Mutating a nanobody against a Xenorhabdus VRR-NUC domain-containing protein

The target is a VRR-NUC domain-containing protein from Xenorhabdus, or possibly one domain of it: MARTPESKVKEQVDSLLAHVGAYVLTPTTGGFGRSGHADKICCVPDKQGGQGSFLAVEVKAGKNKPTALQCRRLLSALNAGAYAAVVNETNLSVFQTWLDTIHNGTLDGPRYLLPKGITLSVNTKVGR

The starting nanobody, numbered sequentially along its chain: EVQLVESGGGLVQAGGSLRLSCVASGITIEDDGMAWYRQPPGNERDWVATILLDYTNYADSVKGRFTVSRDNAKNTLYLQMNSLEPEDTATYYCWDHSDDIWGQGTLVTVSS

Predicted complex (target, then binder):
């Protein structure tokens, strides 16, 4: 069974999350669920024994961007105090380092991560 | 070509306020993740504030005193700094996520 490029990135993300001991839920939709949920919903433990951190991870391949709905969901998580990441082939190593800083409680920076060149839009363009 | 130009730095007494501006060209900042960083004299660059669409967040040391905002029509990012302390003395830099570009910096000096 051939793996898709996005599936390969998801496997690498799963490996990195497991390395820091994250509790990971992979939401599924059986035809009734809401669309736009992040691919991974995680609790990243604090290495010093503090509170774990909620993390939403959206996985993409190549230059694919999150949909407007996916962007709204990621922003909702961020505004609730969570961490959020969009991960593709180009930022896996940055994601690993960023994830480690969350786990170690040493993050001095934004609570979100995006691949370079990827912007977010909450507007769904109709037509044209 | 993407360029970021900061301005608004200067000398201010403790307790005072300043507003920094970062004018962007070559990009549209509305969809971009942007941030302010600062480099105190003799120290490393520290994160100060972030804006992404309607999401904002701040370093603990400035939370409640600093406000990041933007004016999409002017393609300009702002940092409103209130209740300034001597520890806020630094060169302040604007950063653009999409192109990983920094401005030249603007110096803020807070005197006791």
């Amino acid at each position: 069974m051939a793996r898709t490029p996005e599936s390969k990135v998801k496997e690498q993300v799963d490996s990195l999350l497991a390395h820091v001991g994250a509790y990971v839920l992979t939401p599924t939709t059986g035809g009734f669920g809401r669309s736009g949920h992040a691919d991974k919903i995680c609790c990243v433990p604090d290495k010093q024994g503090g509170q774990g951190s909620f993390l939403a991870v959206e996985v993409k391949a190549g230059k694919n961007k999150p949909t407007a709905l996916q962007c709204r969901r990621l922003l909702s998580a961020l505004n609730a105090g969570a961490y959020a990441a969009v991960v593709n082939e180009t930022n896996l190593s940055v994601f690993q380092t960023w994830l480690d800083t969350i786990h170690n409680g040493t993050l001095d920076g934004p609570r979100y991560l995006l691949p370079k060149g990827i912007t977010l839009s909450v507007n769904t363009k109709v037509g044209r | 070509e993407v360029q970021l130009v900061e301005s608004g730095g200067g000398l201010v007494q403790a307790g005072g306020s300043l507003r920094l501006s970062c004018v962007a060209s070559g990009i549209t900042i509305e969809d971009d993740g942007m941030a302010w960083y600062r480099q105190p004299p003799g120290n490393e660059r520290d994160w100060v504030a972030t804006i992404l669409l309607d999401y904002t967040n701040y370093a603990d040391s400035v939370k409640g005193r600093f406000t990041v905002s933007r004016d999409n029509a002017k393609n300009t990012l702002y940092l409103q700094m209130n209740s300034l302390e001597p520890e806020d003395t630094a060169t302040y830099y604007c950063w653009d996520h999409s192109d990983d570009i920094w401005g030249q910096g603007t110096l803020v000096t807070v005197s006791s």

The structures and binding effects are all computed, not measured, and may be mistaken.

1. The L53M variant of the starting nanobody is predicted to bind neither more strongly nor more weakly. In CDR2, L53 rests against target L75 and L120. Methionine keeps the first contact and trades the second for target V122, apparently an even hydrophobic exchange. The start remains the parent sequence, the best design so far.

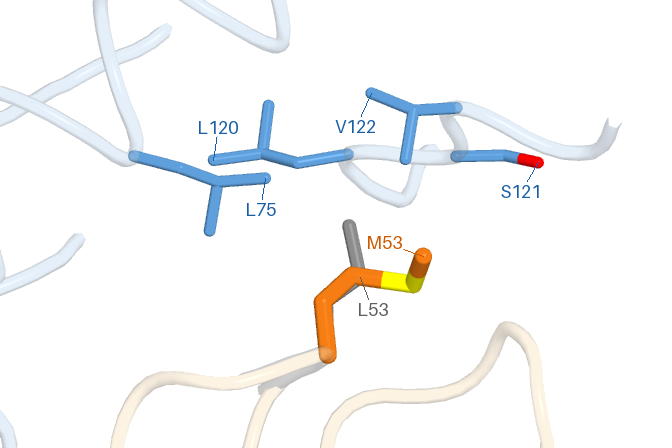
L53M beside target L75, L120 and V122, with the old side chain gray, the new one orange and target residues blue. In every panel, a dashed line is a polar contact in that particular model; the text counts only contacts that most of the models share.

2. Predicted binding with Y55W holds. This CDR2 tyrosine lies against target L78, N79 and Y112. Tryptophan keeps those partners and adds target R111, but binder D54 loses its hydrogen bond to target N79. The larger ring seems to fit without net benefit, so tyrosine stays.

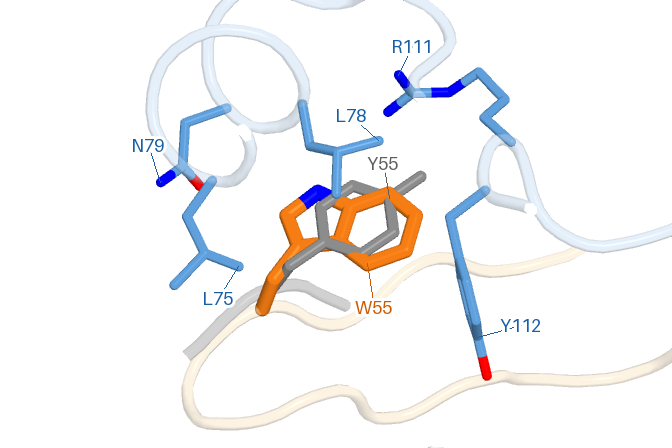
Y55W with target L78, N79, R111 and Y112.

3. With L52N/Y55L, computed binding deteriorates sharply versus the parent sequence. In CDR2, L52 contacts target L75, Y112 and L120, sharing the tyrosine with binder Y55. The variant cannot be placed reliably, so its contacts are unknown. A polar amide in a greasy patch and a lost aromatic ring are both plausible costs, which this step cannot separate.

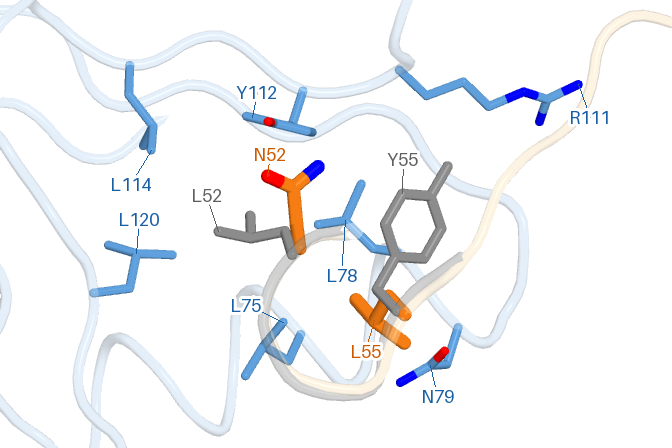
L52N/Y55L overlaid on the parent's pose, near target L75, L78, Y112 and L120.

4. Where T28D/D32N is made in CDR1, modelled affinity is preserved. Neither residue at position 28 engages the target consistently, and position 32 only grazes target T119 as either acid or amide. Both probably lie too far out for their charges to matter here. Neither mutation is kept.

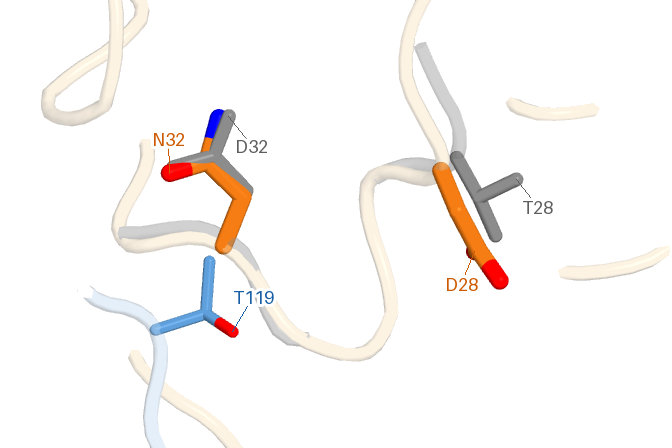
T28D/D32N with target T119.

5. Following Y55R, predicted affinity decreases steeply, and the variant has no dependable binding orientation. A flexible, charged arginine is presumably a poor substitute for the flat ring that covers target L78, N79 and Y112.

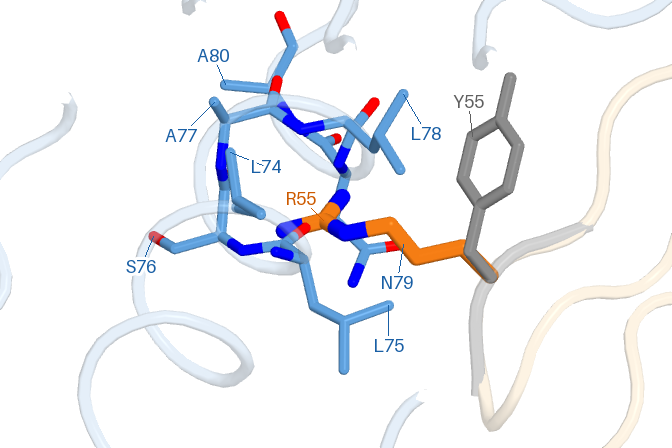
Y55R overlaid on the parent's pose, alongside target L75, L78 and N79.

6. The D100E variant is predicted to be a stronger binder than the parent sequence. In CDR3, D100 lies against target K116 and forms a salt bridge with it. The longer glutamate still touches that lysine but loses the bridge, so the contacts do not explain the gain. D100E is carried forward.

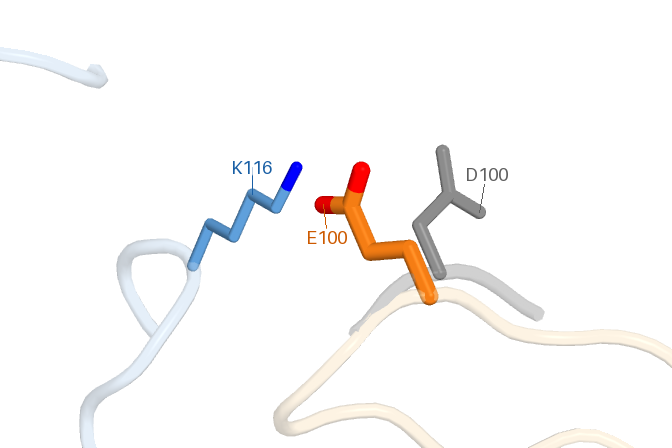
D100E next to target K116.

7. Computed binding with N57Q improves. In CDR2, N57 hardly reaches target R111. With an extra methylene, glutamine hydrogen-bonds to the backbone of target G109 and R111 and settles against P110 and R111, so reach is the likely advantage. Binder T50 also gains a hydrogen bond to target Y112, while framework W47 leaves target D108. N57Q joins the parent sequence.

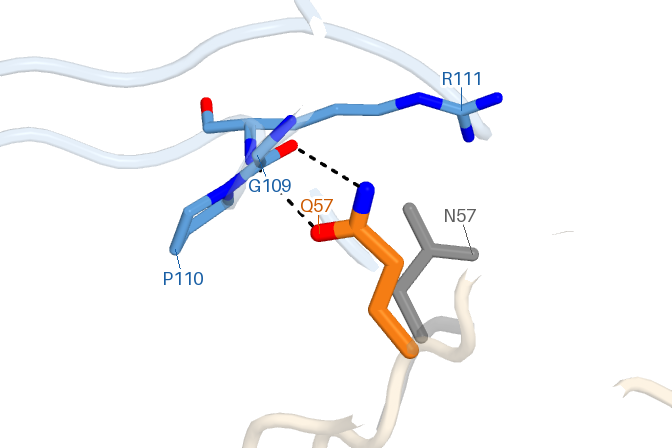
N57Q with target G109, P110 and R111.

8. With D31H/H97N, predicted binding improves over the parent sequence. In CDR1, histidine retains the main-chain hydrogen bond from position 31 to target L120, adds a side-chain bond to that residue's backbone, and leans on target L120 and S121. In CDR3, H97 hydrogen-bonds to the backbone of target L114 and P115, whereas N97 merely brushes that loop. Binder D32 and L52 gain contact with target T119 and L114, respectively. The histidine's contacts are suggestive, but neither mutation is tested alone. Both are carried forward.

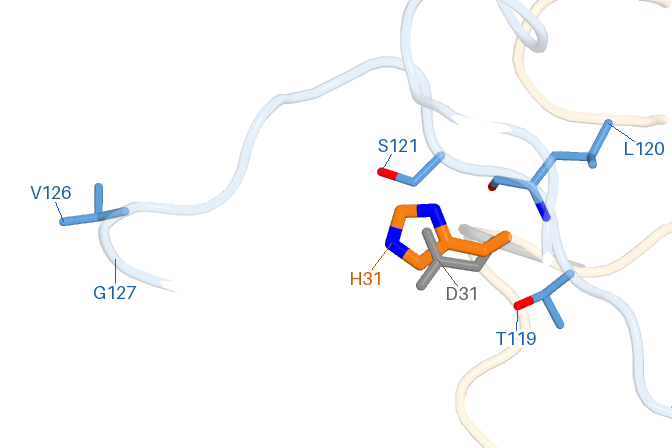
D31H beside target T119, L120 and S121.

9. Where D54E/Y55T is made, modelled affinity falls a long way. Binder E54 gives up the aspartate's hydrogen bond to target N79 and only skims target L75. Binder T55 takes over bonding to N79 but loses the ring's packing. The hydrogen bonds from binder T50 to target Y112 and binder Q57 to target G109 also disappear. A small polar contact apparently cannot repay these losses.

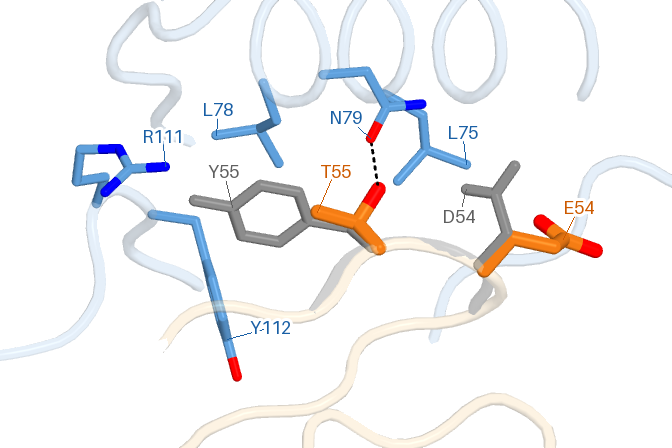
D54E/Y55T with target L75, L78, N79 and Y112.

10. Following G33W in CDR1, predicted affinity decreases greatly. Glycine scarcely meets target Y112, while tryptophan hydrogen-bonds to it and spreads across target P110, Y112, L113 and L114. However, binder D32 loses target T119, and binder D54 its bond to target N79. Despite its new contacts, the bulky indole may crowd the surrounding interface.

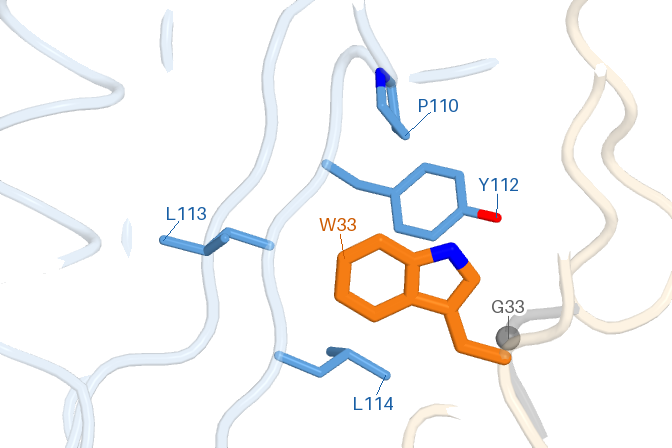
G33W among target P110, Y112, L113 and L114.

11. The T50M/S98Y variant is computed to be a weaker binder than the parent sequence. In CDR2, M50 still touches target P110 and Y112 but lacks threonine's hydrogen bond. In CDR3, Y98 keeps the main-chain bond to target G117 and adds packing along G117, I118 and T119. Binder D32, L52 and D54 lose their links to target T119, L114 and N79, respectively. Either mutation could be responsible.

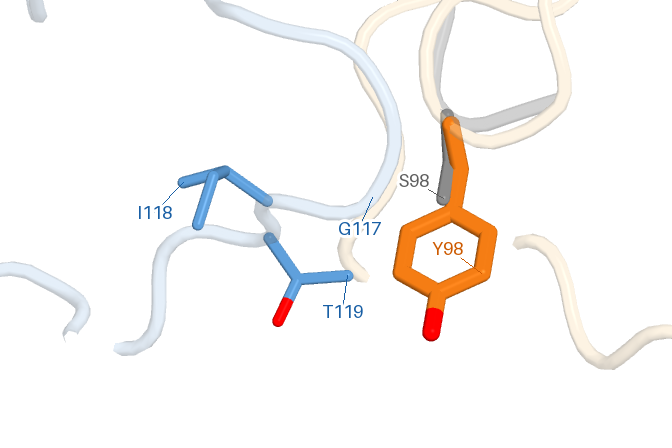
S98Y alongside target G117, I118 and T119.

12. Predicted binding with the reversion Q57N holds. Asparagine loses the bonds to the backbone of target G109 and R111. Framework W47 now touches and hydrogen-bonds to target D108, which may compensate, although binder D46 brings a like charge near that aspartate. The advantage seen in step 7 is not evident in this background, but Q57 stays.

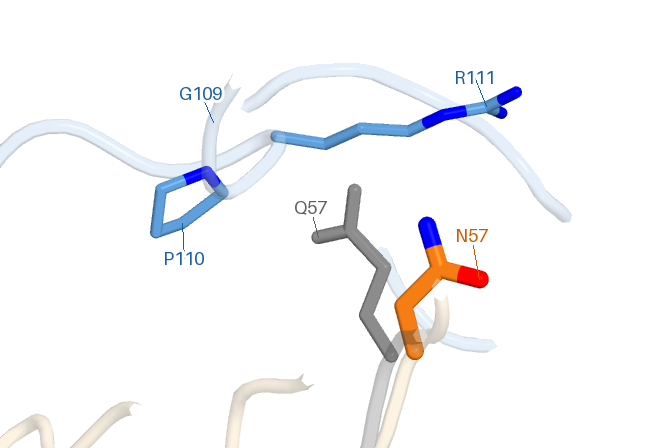
Q57N with target G109, P110 and R111.

13. With E100D, another reversion, computed binding holds steady. Aspartate restores the salt bridge to target K116, and binder W47 regains target D108, while binder D32 loses target T119. Taken with step 6, this suggests that any preference between the acids is small or depends on context. E100 stays.

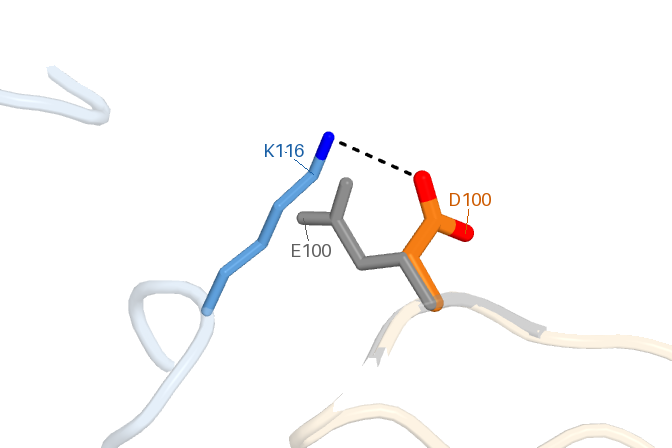
E100D next to target K116.

14. Where Y55R is made again, now in the current parent sequence, predicted affinity plunges. As in step 5, no reliable complex emerges. The intervening mutations do not appear to relieve the need for a ring against target L78, N79 and Y112.

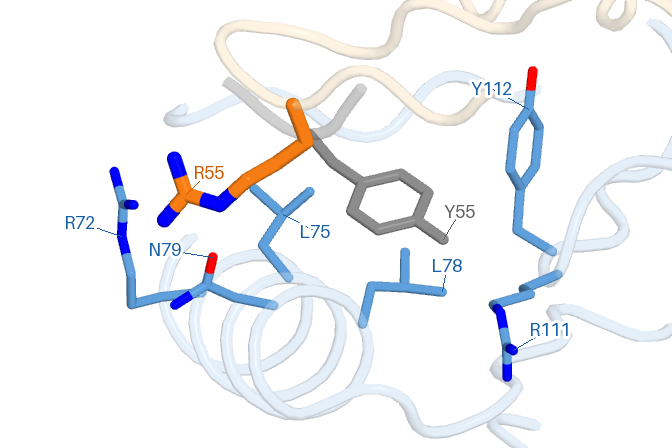
Y55R near target L78, N79, R111 and Y112.

15. Following Y55F, modelled affinity is maintained. Phenylalanine covers target L78, N79 and Y112 as tyrosine does, and also reaches target R111. Together with the tryptophan result, this implies that the ring matters and the hydroxyl is dispensable. The parent sequence keeps Y55.

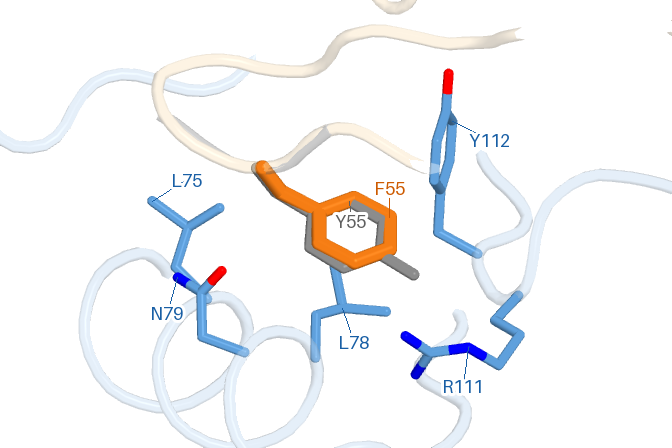
Y55F with target L78, N79, R111 and Y112.

16. The T50I variant is predicted to be a much weaker binder. Isoleucine preserves contact with target P110 and Y112 but cannot hydrogen-bond to the tyrosine. Binder W47 shifts from target P110 to D108, binder D46 approaches that same negative charge, and binder H31 loses target S121. The missing hydroxyl, the extra bulk or both may unsettle the fit.

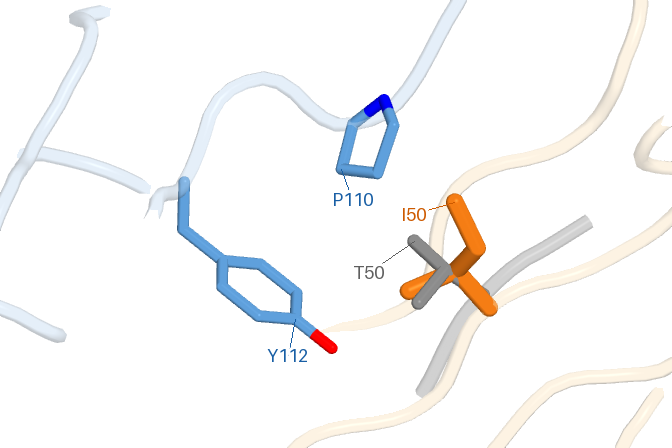
T50I against target P110 and Y112.

17. Computed binding with T50S/L53K worsens. Binder S50 still touches target P110 and Y112, but its hydroxyl does not reproduce threonine's hydrogen bond. Binder K53 keeps target L75, which binder L52 also regains, but both K53 and binder H31 lack the earlier packing against target L120. The cost could come from the smaller serine, a charge among leucines, or both.

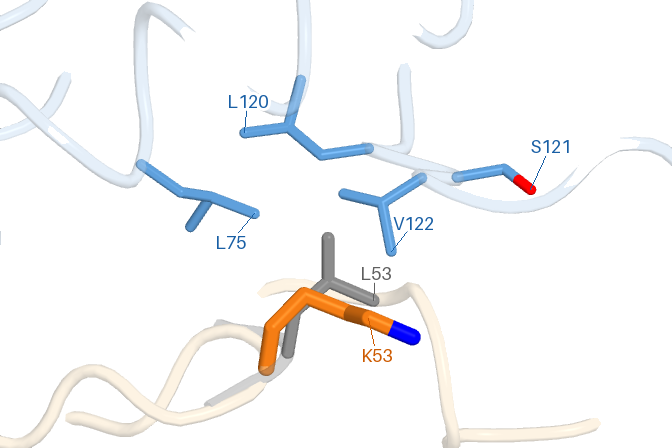
L53K beside target L75, L120 and V122.

The best design is the one from step 8, D31H/N57Q/H97N/D100E relative to the start. It is predicted to bind far better than the starting nanobody, with a confidently modelled interface.

Its sequence: EVQLVESGGGLVQAGGSLRLSCVASGITIEHDGMAWYRQPPGNERDWVATILLDYTQYADSVKGRFTVSRDNAKNTLYLQMNSLEPEDTATYYCWDNSDEIWGQGTLVTVSS

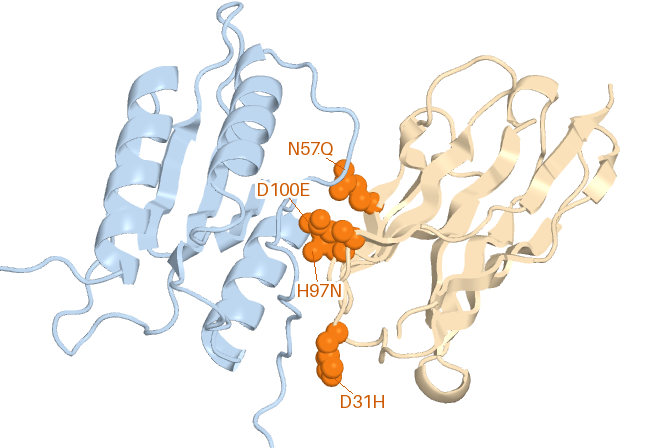
The final complex, with the target pale blue, the binder pale orange and the side chains of D31H/N57Q/H97N/D100E as orange spheres.

The predictions favor a binder whose CDR2 covers the target's helical L75, L78 and N79 and the loop around Y112. That means an aromatic ring at binder position 55, hydrophobic side chains at 52 and 53, and threonine at 50, with D54 in reach of target N79. Around this core, they favor hydrogen bonds to the target's loop backbone, from binder H31 (tested only together with N97), S98 and Q57, and an acid at 100 beside target K116. In the final background, asparagine at 57 or aspartate at 100 serves about as well. They argue against arginine at binder position 55, isoleucine at 50 and tryptophan at 33 and, less certainly, against polar or charged replacements for the CDR2 leucines.